Client: My target is a DUF2283 domain-containing protein from Actinomycetes, possibly just one domain of it: MIISRVDHTCYAYPSQWDAWTTTGRYLYLRFRHGHGTVEDEGENLLAEFDTQDGAGAIDLPEFARRAGLILSPDLEL

My starting nanobody, numbered sequentially along the chain, is: QVQLQESGGGLVQPGGSLRLSCAASGLTSDGVDWSWYRQAPGKERELVATTGRRAEDTQYADSVKGRFTISRDNAKNTVSLQMNSLKPEDTAVYYCNLRGVLNNVLFRYWGQGTQVTVSS

This is the structural model for those sequences.
């Protein structure tokens, strides 16, 4: 899936994003305690990974790499 | 389509308590986040507390930790903020905020705000 838009959900959650694919599909990106998930609007789990280090935060490029998401070159970070 | 109604603001002495409530009409309750923000005169609006669809996503501003408690009631589509040990610096307009997604479109709604004044 190619991500064309992303926003942080709230500044209290540095590793949590609202994202949209190039086809307009909403994705919910979340990372906590080394565990990352990608869910759709219906809360269906689409991807999941663990850094195995209990990390509290991850940046979006690393999240995308581990989740198998492609960030569009037009994406404004 | 979604409307937020805030209540519970008022004037209180330092050390007092207030309970704010916010009710949503027209909400389908699917995967929404509730937040309380506040804005004091001459300051930017700041997050006070937030709670998401998962219990571990509850967060507080450092200035209110241990004094304020956010809670949500999904059956009633409400969020509340219990404010204890109030201080003059808690004086602000408090806003309810709702965030969710429907049909791949993000929606955000704000209440009109309720005034909290902490003064001798």
């Amino acid at each position: 899936m190619i991500i064309s838009r992303v926003d942080h959900t709230c500044y209290a959650y540095p590793s949590q994003w609202d994202a949209w694919t190039t086809t307009g599909r909403y994705l919910y990106l979340r990372f906590r305690h080394g565990h990352g998930t990608v869910e759709d609007e219906g809360e269906n789990l689409l991807a999941e990974f663990d850094t195995q280090d209990g990390a509290g935060a991850i940046d979006l490029p690393e999240f995308a790499r581990r989740a198998g998401l492609i960030l569009s070159p037009d994406l404004e970070l | 389509q979604v409307q937020l109604q805030e209540s519970g603001g008022g004037l209180v002495q330092p050390g007092g308590s207030l309970r704010l409530s916010c009710a949503a009409s027209g909400l389908t309750s699917d995967g929404v986040d509730w937040s309380w923000y506040r804005q004091a005169p001459g300051k930017e609006r700041e997050l006070v507390a937030t709670t998401g669809r998962r219990a571990e996503d509850t967060q507080y501003a450092d200035s209110v930790k241990g004094r304020f408690t956010i809670s949500r009631d999904n059956a009633k589509n409400t969020v509340s903020l219990q404010m204890n040990s109030l201080k003059p610096e808690d004086t602000a307009v408090y806003y309810c905020n709702l965030r969710g997604v429907l049909n791949n479109v993000l929606f955000r709604y704000w209440g009109q705000g309720t005034q909290v004044t902490v003064s001798s």

How does it sit?

Consultant: Its CDR2 lies against the target's Tyr13, Tyr28, Arg30, Arg32 and Glu39, while CDR3 meets Thr9, Asp18, Trp20, Gly24 to Tyr26, and Glu41. Framework Leu47 touches target Tyr11. Every structure and binding outcome here is predicted, not measured.

Client: Each step modifies the parent, the best design so far. First is p.Thr50Lys in CDR2, where threonine rests against target Tyr13. What affinity change is expected?

Consultant: A decrease, with no reliable pose predicted. A long, charged side chain probably fits poorly beside that ring.

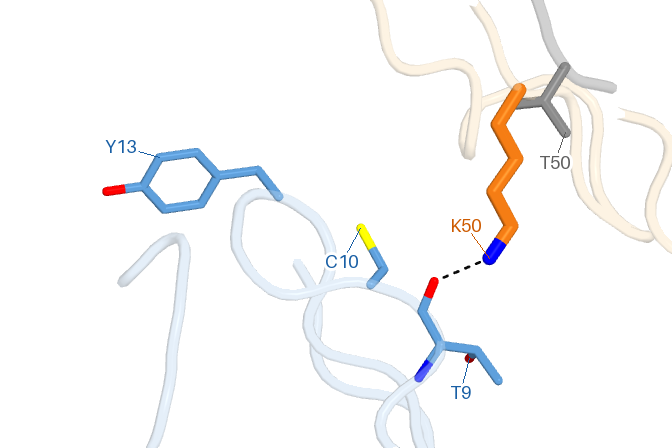
Position 50 in p.Thr50Lys near target Thr9, Cys10 and Tyr13, with the old side chain gray, the new one orange and target residues blue. Only one of the repeated predictions is pictured each time, with dashes for its possible hydrogen bonds; the text goes by what most predictions agree on, which may be fewer bonds.

Client: Next come p.Asp30Arg, p.Val32Met, p.Arg54Tyr and p.Val101Ile together. The two CDR1 residues make no steady contact, Arg54 pairs with target Glu39 beside target Arg30, and Val101 touches target Tyr26 and Glu41. Should I expect binding to change?

Consultant: Yes, for the better by prediction, so this becomes the parent. Tyr54 lies against target Arg30 and hydrogen-bonds to Glu39, which binder Arg53 now pairs with. Ile101 keeps valine's contacts. Relieving repulsion between arginines may help, but no replacement can be credited alone.

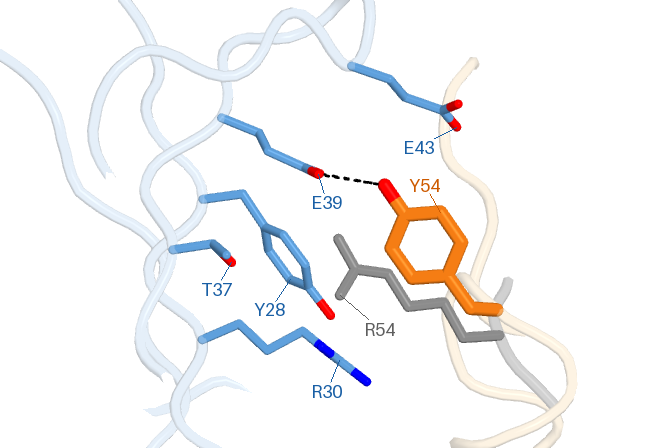
The p.Arg54Tyr site with target Tyr28, Arg30, Glu39 and Glu43.

Client: In CDR3, Asn104 makes backbone hydrogen bonds with target Trp20 and Glu41, bonds to Tyr26's backbone and nestles against Gly24 to Tyr26. True or false: p.Asn104Gly binds less tightly than the parent.

Consultant: True, far less in the prediction, and no dependable pose emerges. Glycine likely gives up the side-chain fit and loosens the loop.

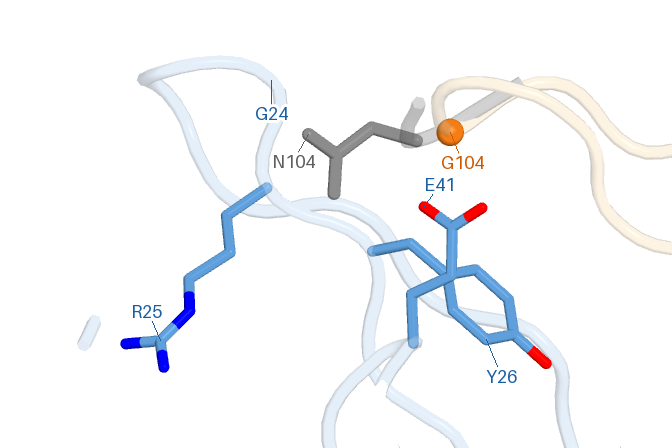
The p.Asn104Gly site with target Gly24, Arg25, Tyr26 and Glu41.

Client: CDR3's Arg108 hydrogen-bonds to the backbone of target Thr9. What is expected of p.Arg108Asn?

Consultant: A large drop in predicted affinity, with the placement uncertain. Asparagine may be too short to reach, and it removes a positive charge near target Asp18.

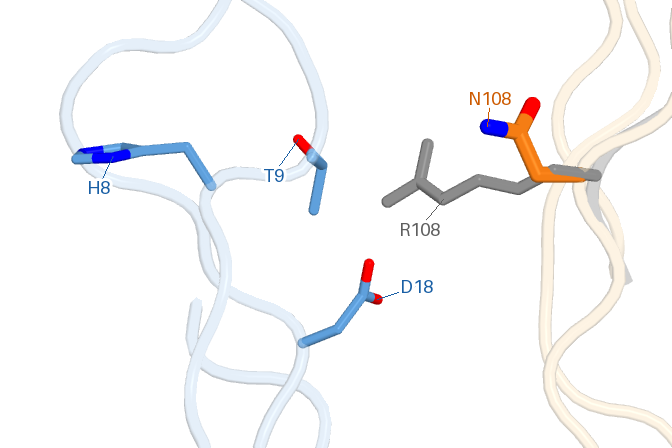
The p.Arg108Asn variant overlaid on the parent's pose, with target His8, Thr9 and Asp18.

Client: Now p.Asp33Trp, p.Thr50Tyr, p.Asn104His and p.Arg108Phe together. CDR1's Asp33 grazes target Gln16, and the others sit as described. Does binding stay intact?

Consultant: It is predicted to worsen. Trp33 reaches target Thr9 and Tyr50 adds Cys10, but His104 loses Gly24 and Phe108 finds no steady partner. The added rings apparently fail to compensate, though the blame cannot be apportioned.

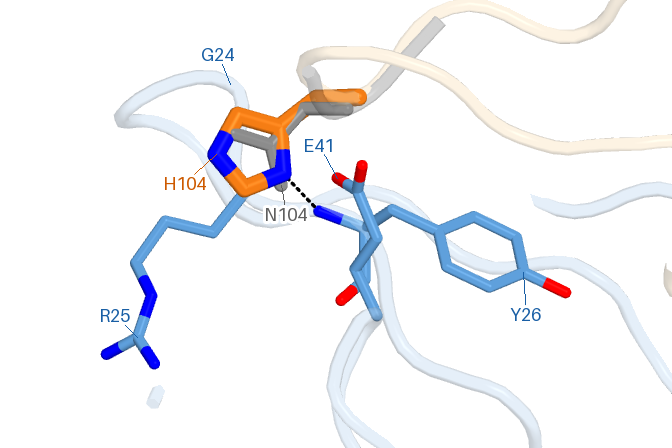
The p.Asn104His site with target Gly24, Arg25, Tyr26 and Glu41.

Client: CDR2's Asp57 forms salt bridges with target Arg30 and Arg32, and meets Tyr13 through packing and a backbone hydrogen bond. True or false: p.Asp57Lys weakens binding.

Consultant: True, and the predicted loss is large, leaving no credible pose. Lysine presumably repels the arginines that aspartate attracts.

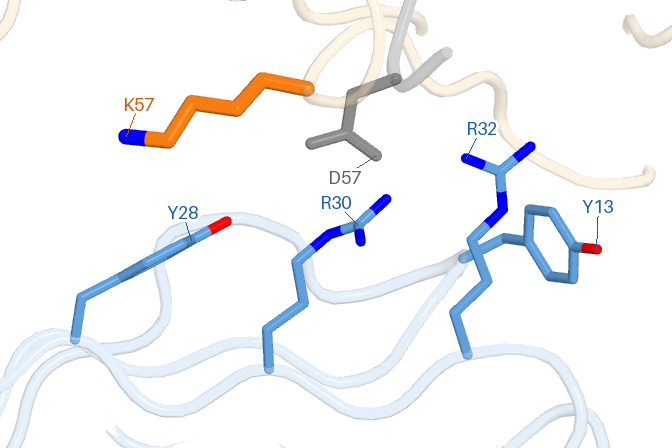
The p.Asp57Lys site with target Tyr13, Tyr28, Arg30 and Arg32.

Client: CDR3's Asn103 has a backbone hydrogen bond with target Glu41. What change is expected from p.Asn103Ser?

Consultant: An increase in predicted affinity, making this the parent. Serine keeps that bond, while binder Arg30 gains one to target Glu41's backbone and binder Gly52 one to Tyr13. The smaller side chain may let the loops settle closer.

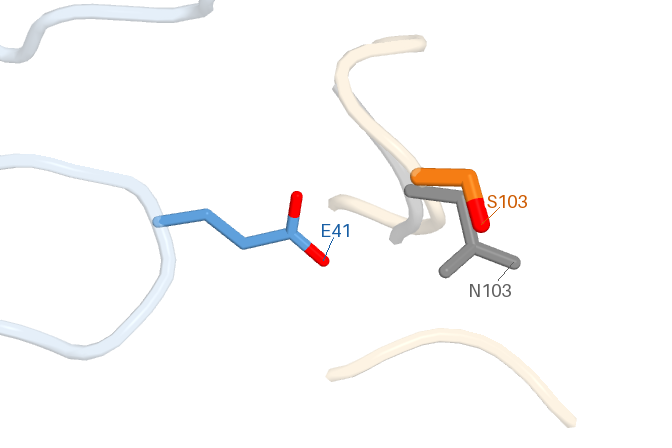
The p.Asn103Ser site with target Glu41.

Client: Neighboring Leu102 only brushes target Glu41. Should p.Leu102Ser leave binding intact?

Consultant: No, modelled binding gets worse. Serine also just skims Glu41, but both newly gained bonds disappear, as does binder Leu47's to target Tyr11. Leucine may support the loop's shape.

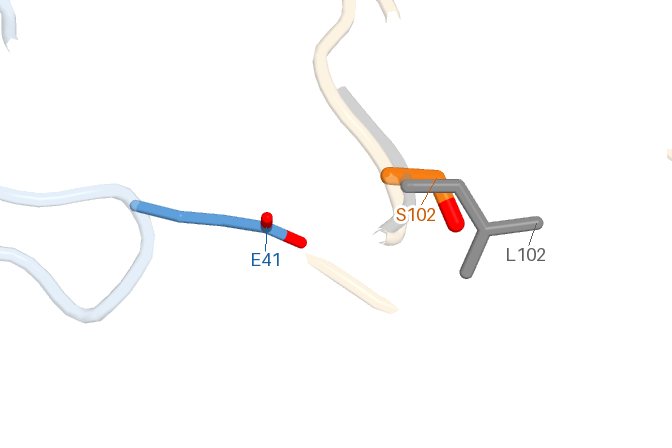
The p.Leu102Ser site with target Glu41.

Client: CDR2's Glu56 forms a salt bridge with target Arg30. True or false: p.Glu56Gly binds less tightly.

Consultant: True, as predicted. Glycine holds no steady contact, and binder Gly52 and Arg53 lose contacts with target Tyr13 and Tyr28, respectively. Lost charge and added flexibility could both contribute.

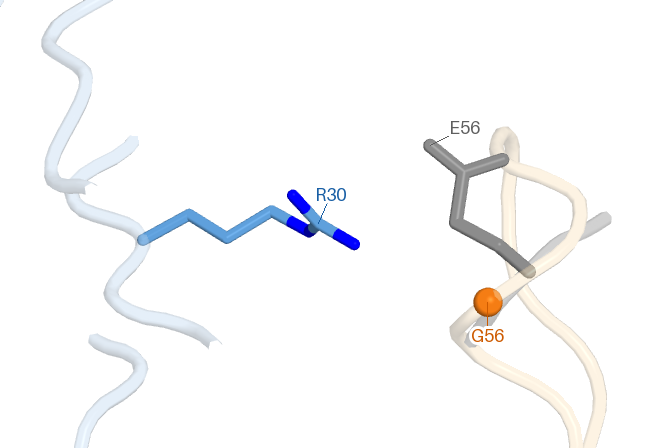
The p.Glu56Gly site with target Arg30.

Client: In this parent, binder Met32 lies against target Tyr26 and Tyr28. What is the expected change for p.Met32Arg?

Consultant: A large decrease in computed affinity. The arginine pairs with target Asp18, hydrogen-bonds to Tyr26 and still touches Tyr28, yet the bonds from binder Arg30 and Gly52 vanish. Burying a charge between those rings may cost more than the salt bridge returns.

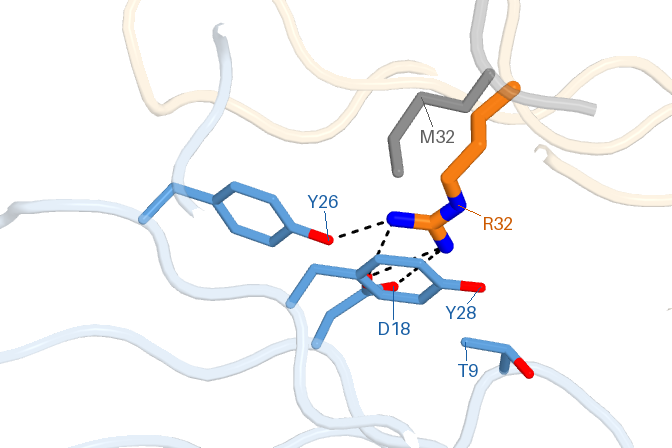
The p.Met32Arg site with target Thr9, Asp18, Tyr26 and Tyr28.

Client: Back at Leu102, with its glancing touch on target Glu41, should p.Leu102Trp alter binding?

Consultant: Yes, for the worse in the model. Tryptophan hardly engages Glu41 either, and binder Arg30 loses its bond there. With both a smaller and a larger residue losing, leucine's shape may suit the loop, although direct contacts explain little.

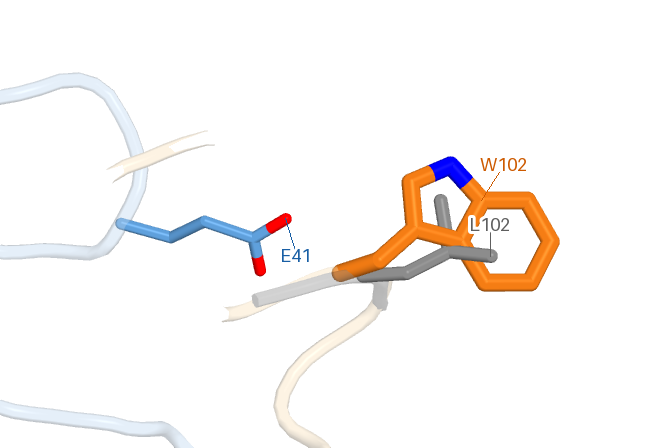
The p.Leu102Trp site with target Glu41.

Client: Next is p.Asn104Gln, lengthening the residue that sits against target Gly24 to Tyr26. True or false: it binds less tightly.

Consultant: True, by a wide predicted margin. Glutamine keeps the hydrogen bonds and adds one to target Glu41, but stops packing against Gly24 and Arg25. As glycine also loses, this spot seems sized for asparagine.

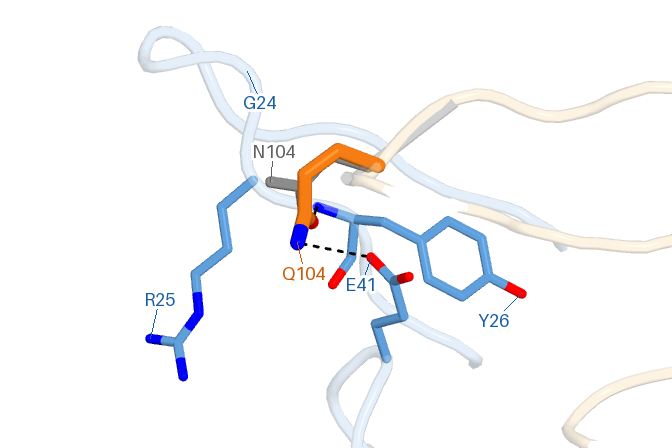
The p.Asn104Gln site with target Gly24, Arg25, Tyr26 and Glu41.

Client: What is expected of p.Asp57Thr, at the aspartate bridging target Arg30 and Arg32?

Consultant: A steep fall in predicted affinity, without a trustworthy pose. A neutral residue loses as lysine does, suggesting that the negative charge itself matters.

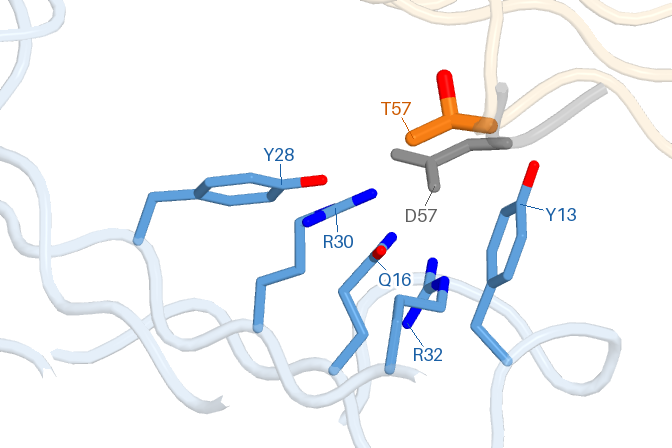
The p.Asp57Thr variant overlaid on the parent's pose, with target Tyr13, Gln16, Arg30 and Arg32.

Client: Now p.Met32Val, p.Leu102Arg, p.Asn104Gly and p.Arg108Glu together. The old residues meet the target at Tyr26 and Tyr28, faintly at Glu41, around Gly24 to Tyr26, and at Thr9, respectively. Should binding change?

Consultant: It is predicted to be much worse, with no settled pose. Gly104 alone is very damaging in an earlier parent and might suffice here; the others' effects cannot be separated.

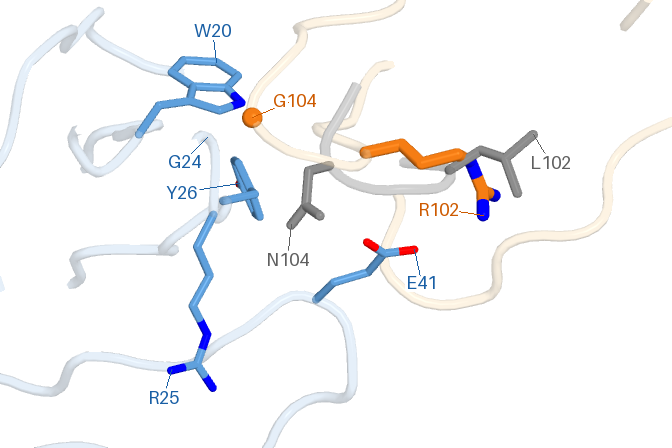
The p.Asn104Gly and p.Leu102Arg sites overlaid on the parent's pose, with target Trp20, Gly24, Arg25, Tyr26 and Glu41.

Client: CDR3's Arg99 touches target Thr9 and forms a salt bridge with Asp18. True or false: p.Arg99Phe binds less tightly.

Consultant: True, predicted binding is far weaker and the pose unresolved. Phenylalanine probably leaves Asp18 covered without its charge partner.

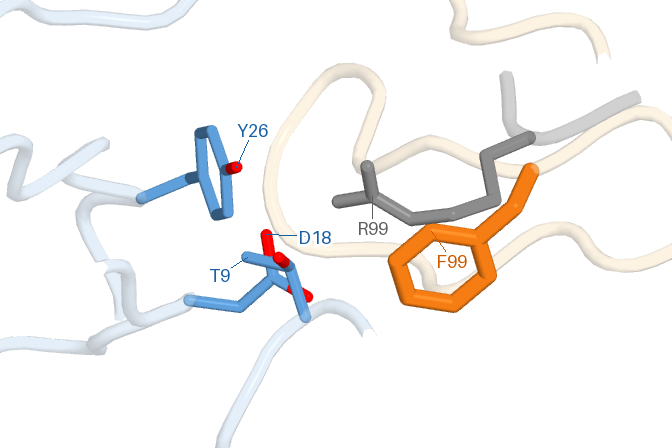
The p.Arg99Phe variant overlaid on the parent's pose, with target Thr9, Asp18 and Tyr26.

Client: Binder Asp33 has no steady target contact in this parent. What affinity change is expected for p.Asp33Gly?

Consultant: An increase, so the replacement is kept. Glycine makes no steady contact either, but binder Tyr54, Glu56 and Asp57 gain contacts with target Tyr28, Arg32 and Gln16, respectively, while Arg53 loses a salt bridge to Glu43. The effect looks indirect, perhaps letting CDR2 settle differently.

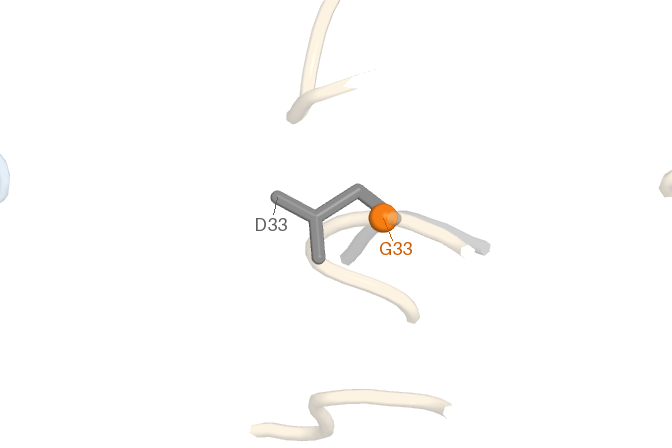
The p.Asp33Gly site, with no target residue close enough to be drawn.

Client: Which design is best overall?

Consultant: This last one, carrying p.Asp30Arg, p.Val32Met, p.Asp33Gly, p.Arg54Tyr, p.Val101Ile and p.Asn103Ser. It is predicted to bind far better than the starting design, with moderate confidence in the interface.

Its sequence is: QVQLQESGGGLVQPGGSLRLSCAASGLTSRGMGWSWYRQAPGKERELVATTGRYAEDTQYADSVKGRFTISRDNAKNTVSLQMNSLKPEDTAVYYCNLRGILSNVLFRYWGQGTQVTVSS

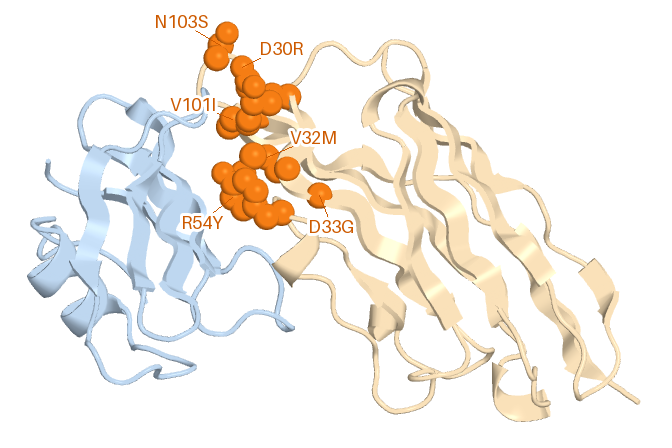
The final complex, with the target pale blue, the binder pale orange and side chains that differ from the start as orange spheres.

Client: So what does this target want from a binder?

Consultant: The predictions favor matching its charged patches: acidic Asp57 and Glu56 facing the target's Arg30 and Arg32, and basic Arg99 and Arg108 facing its Asp18, which both pair with in the final model. They favor asparagine at binder position 104, fitted against target Gly24 to Tyr26, uncharged Met32 on target Tyr26 and Tyr28, and compact Thr50 beside target Tyr13. Tyr54 appears to suit the space between target Arg30 and Glu39, though it arrives only in combination.

Binder positions with little side-chain contact matter too, with glycine preferred at 33, leucine at 102 and serine at 103. The predictions argue against removing or reversing the paired charges, resizing Asn104, or putting a positive charge at binder position 32 or 50, even where a new salt bridge is on offer.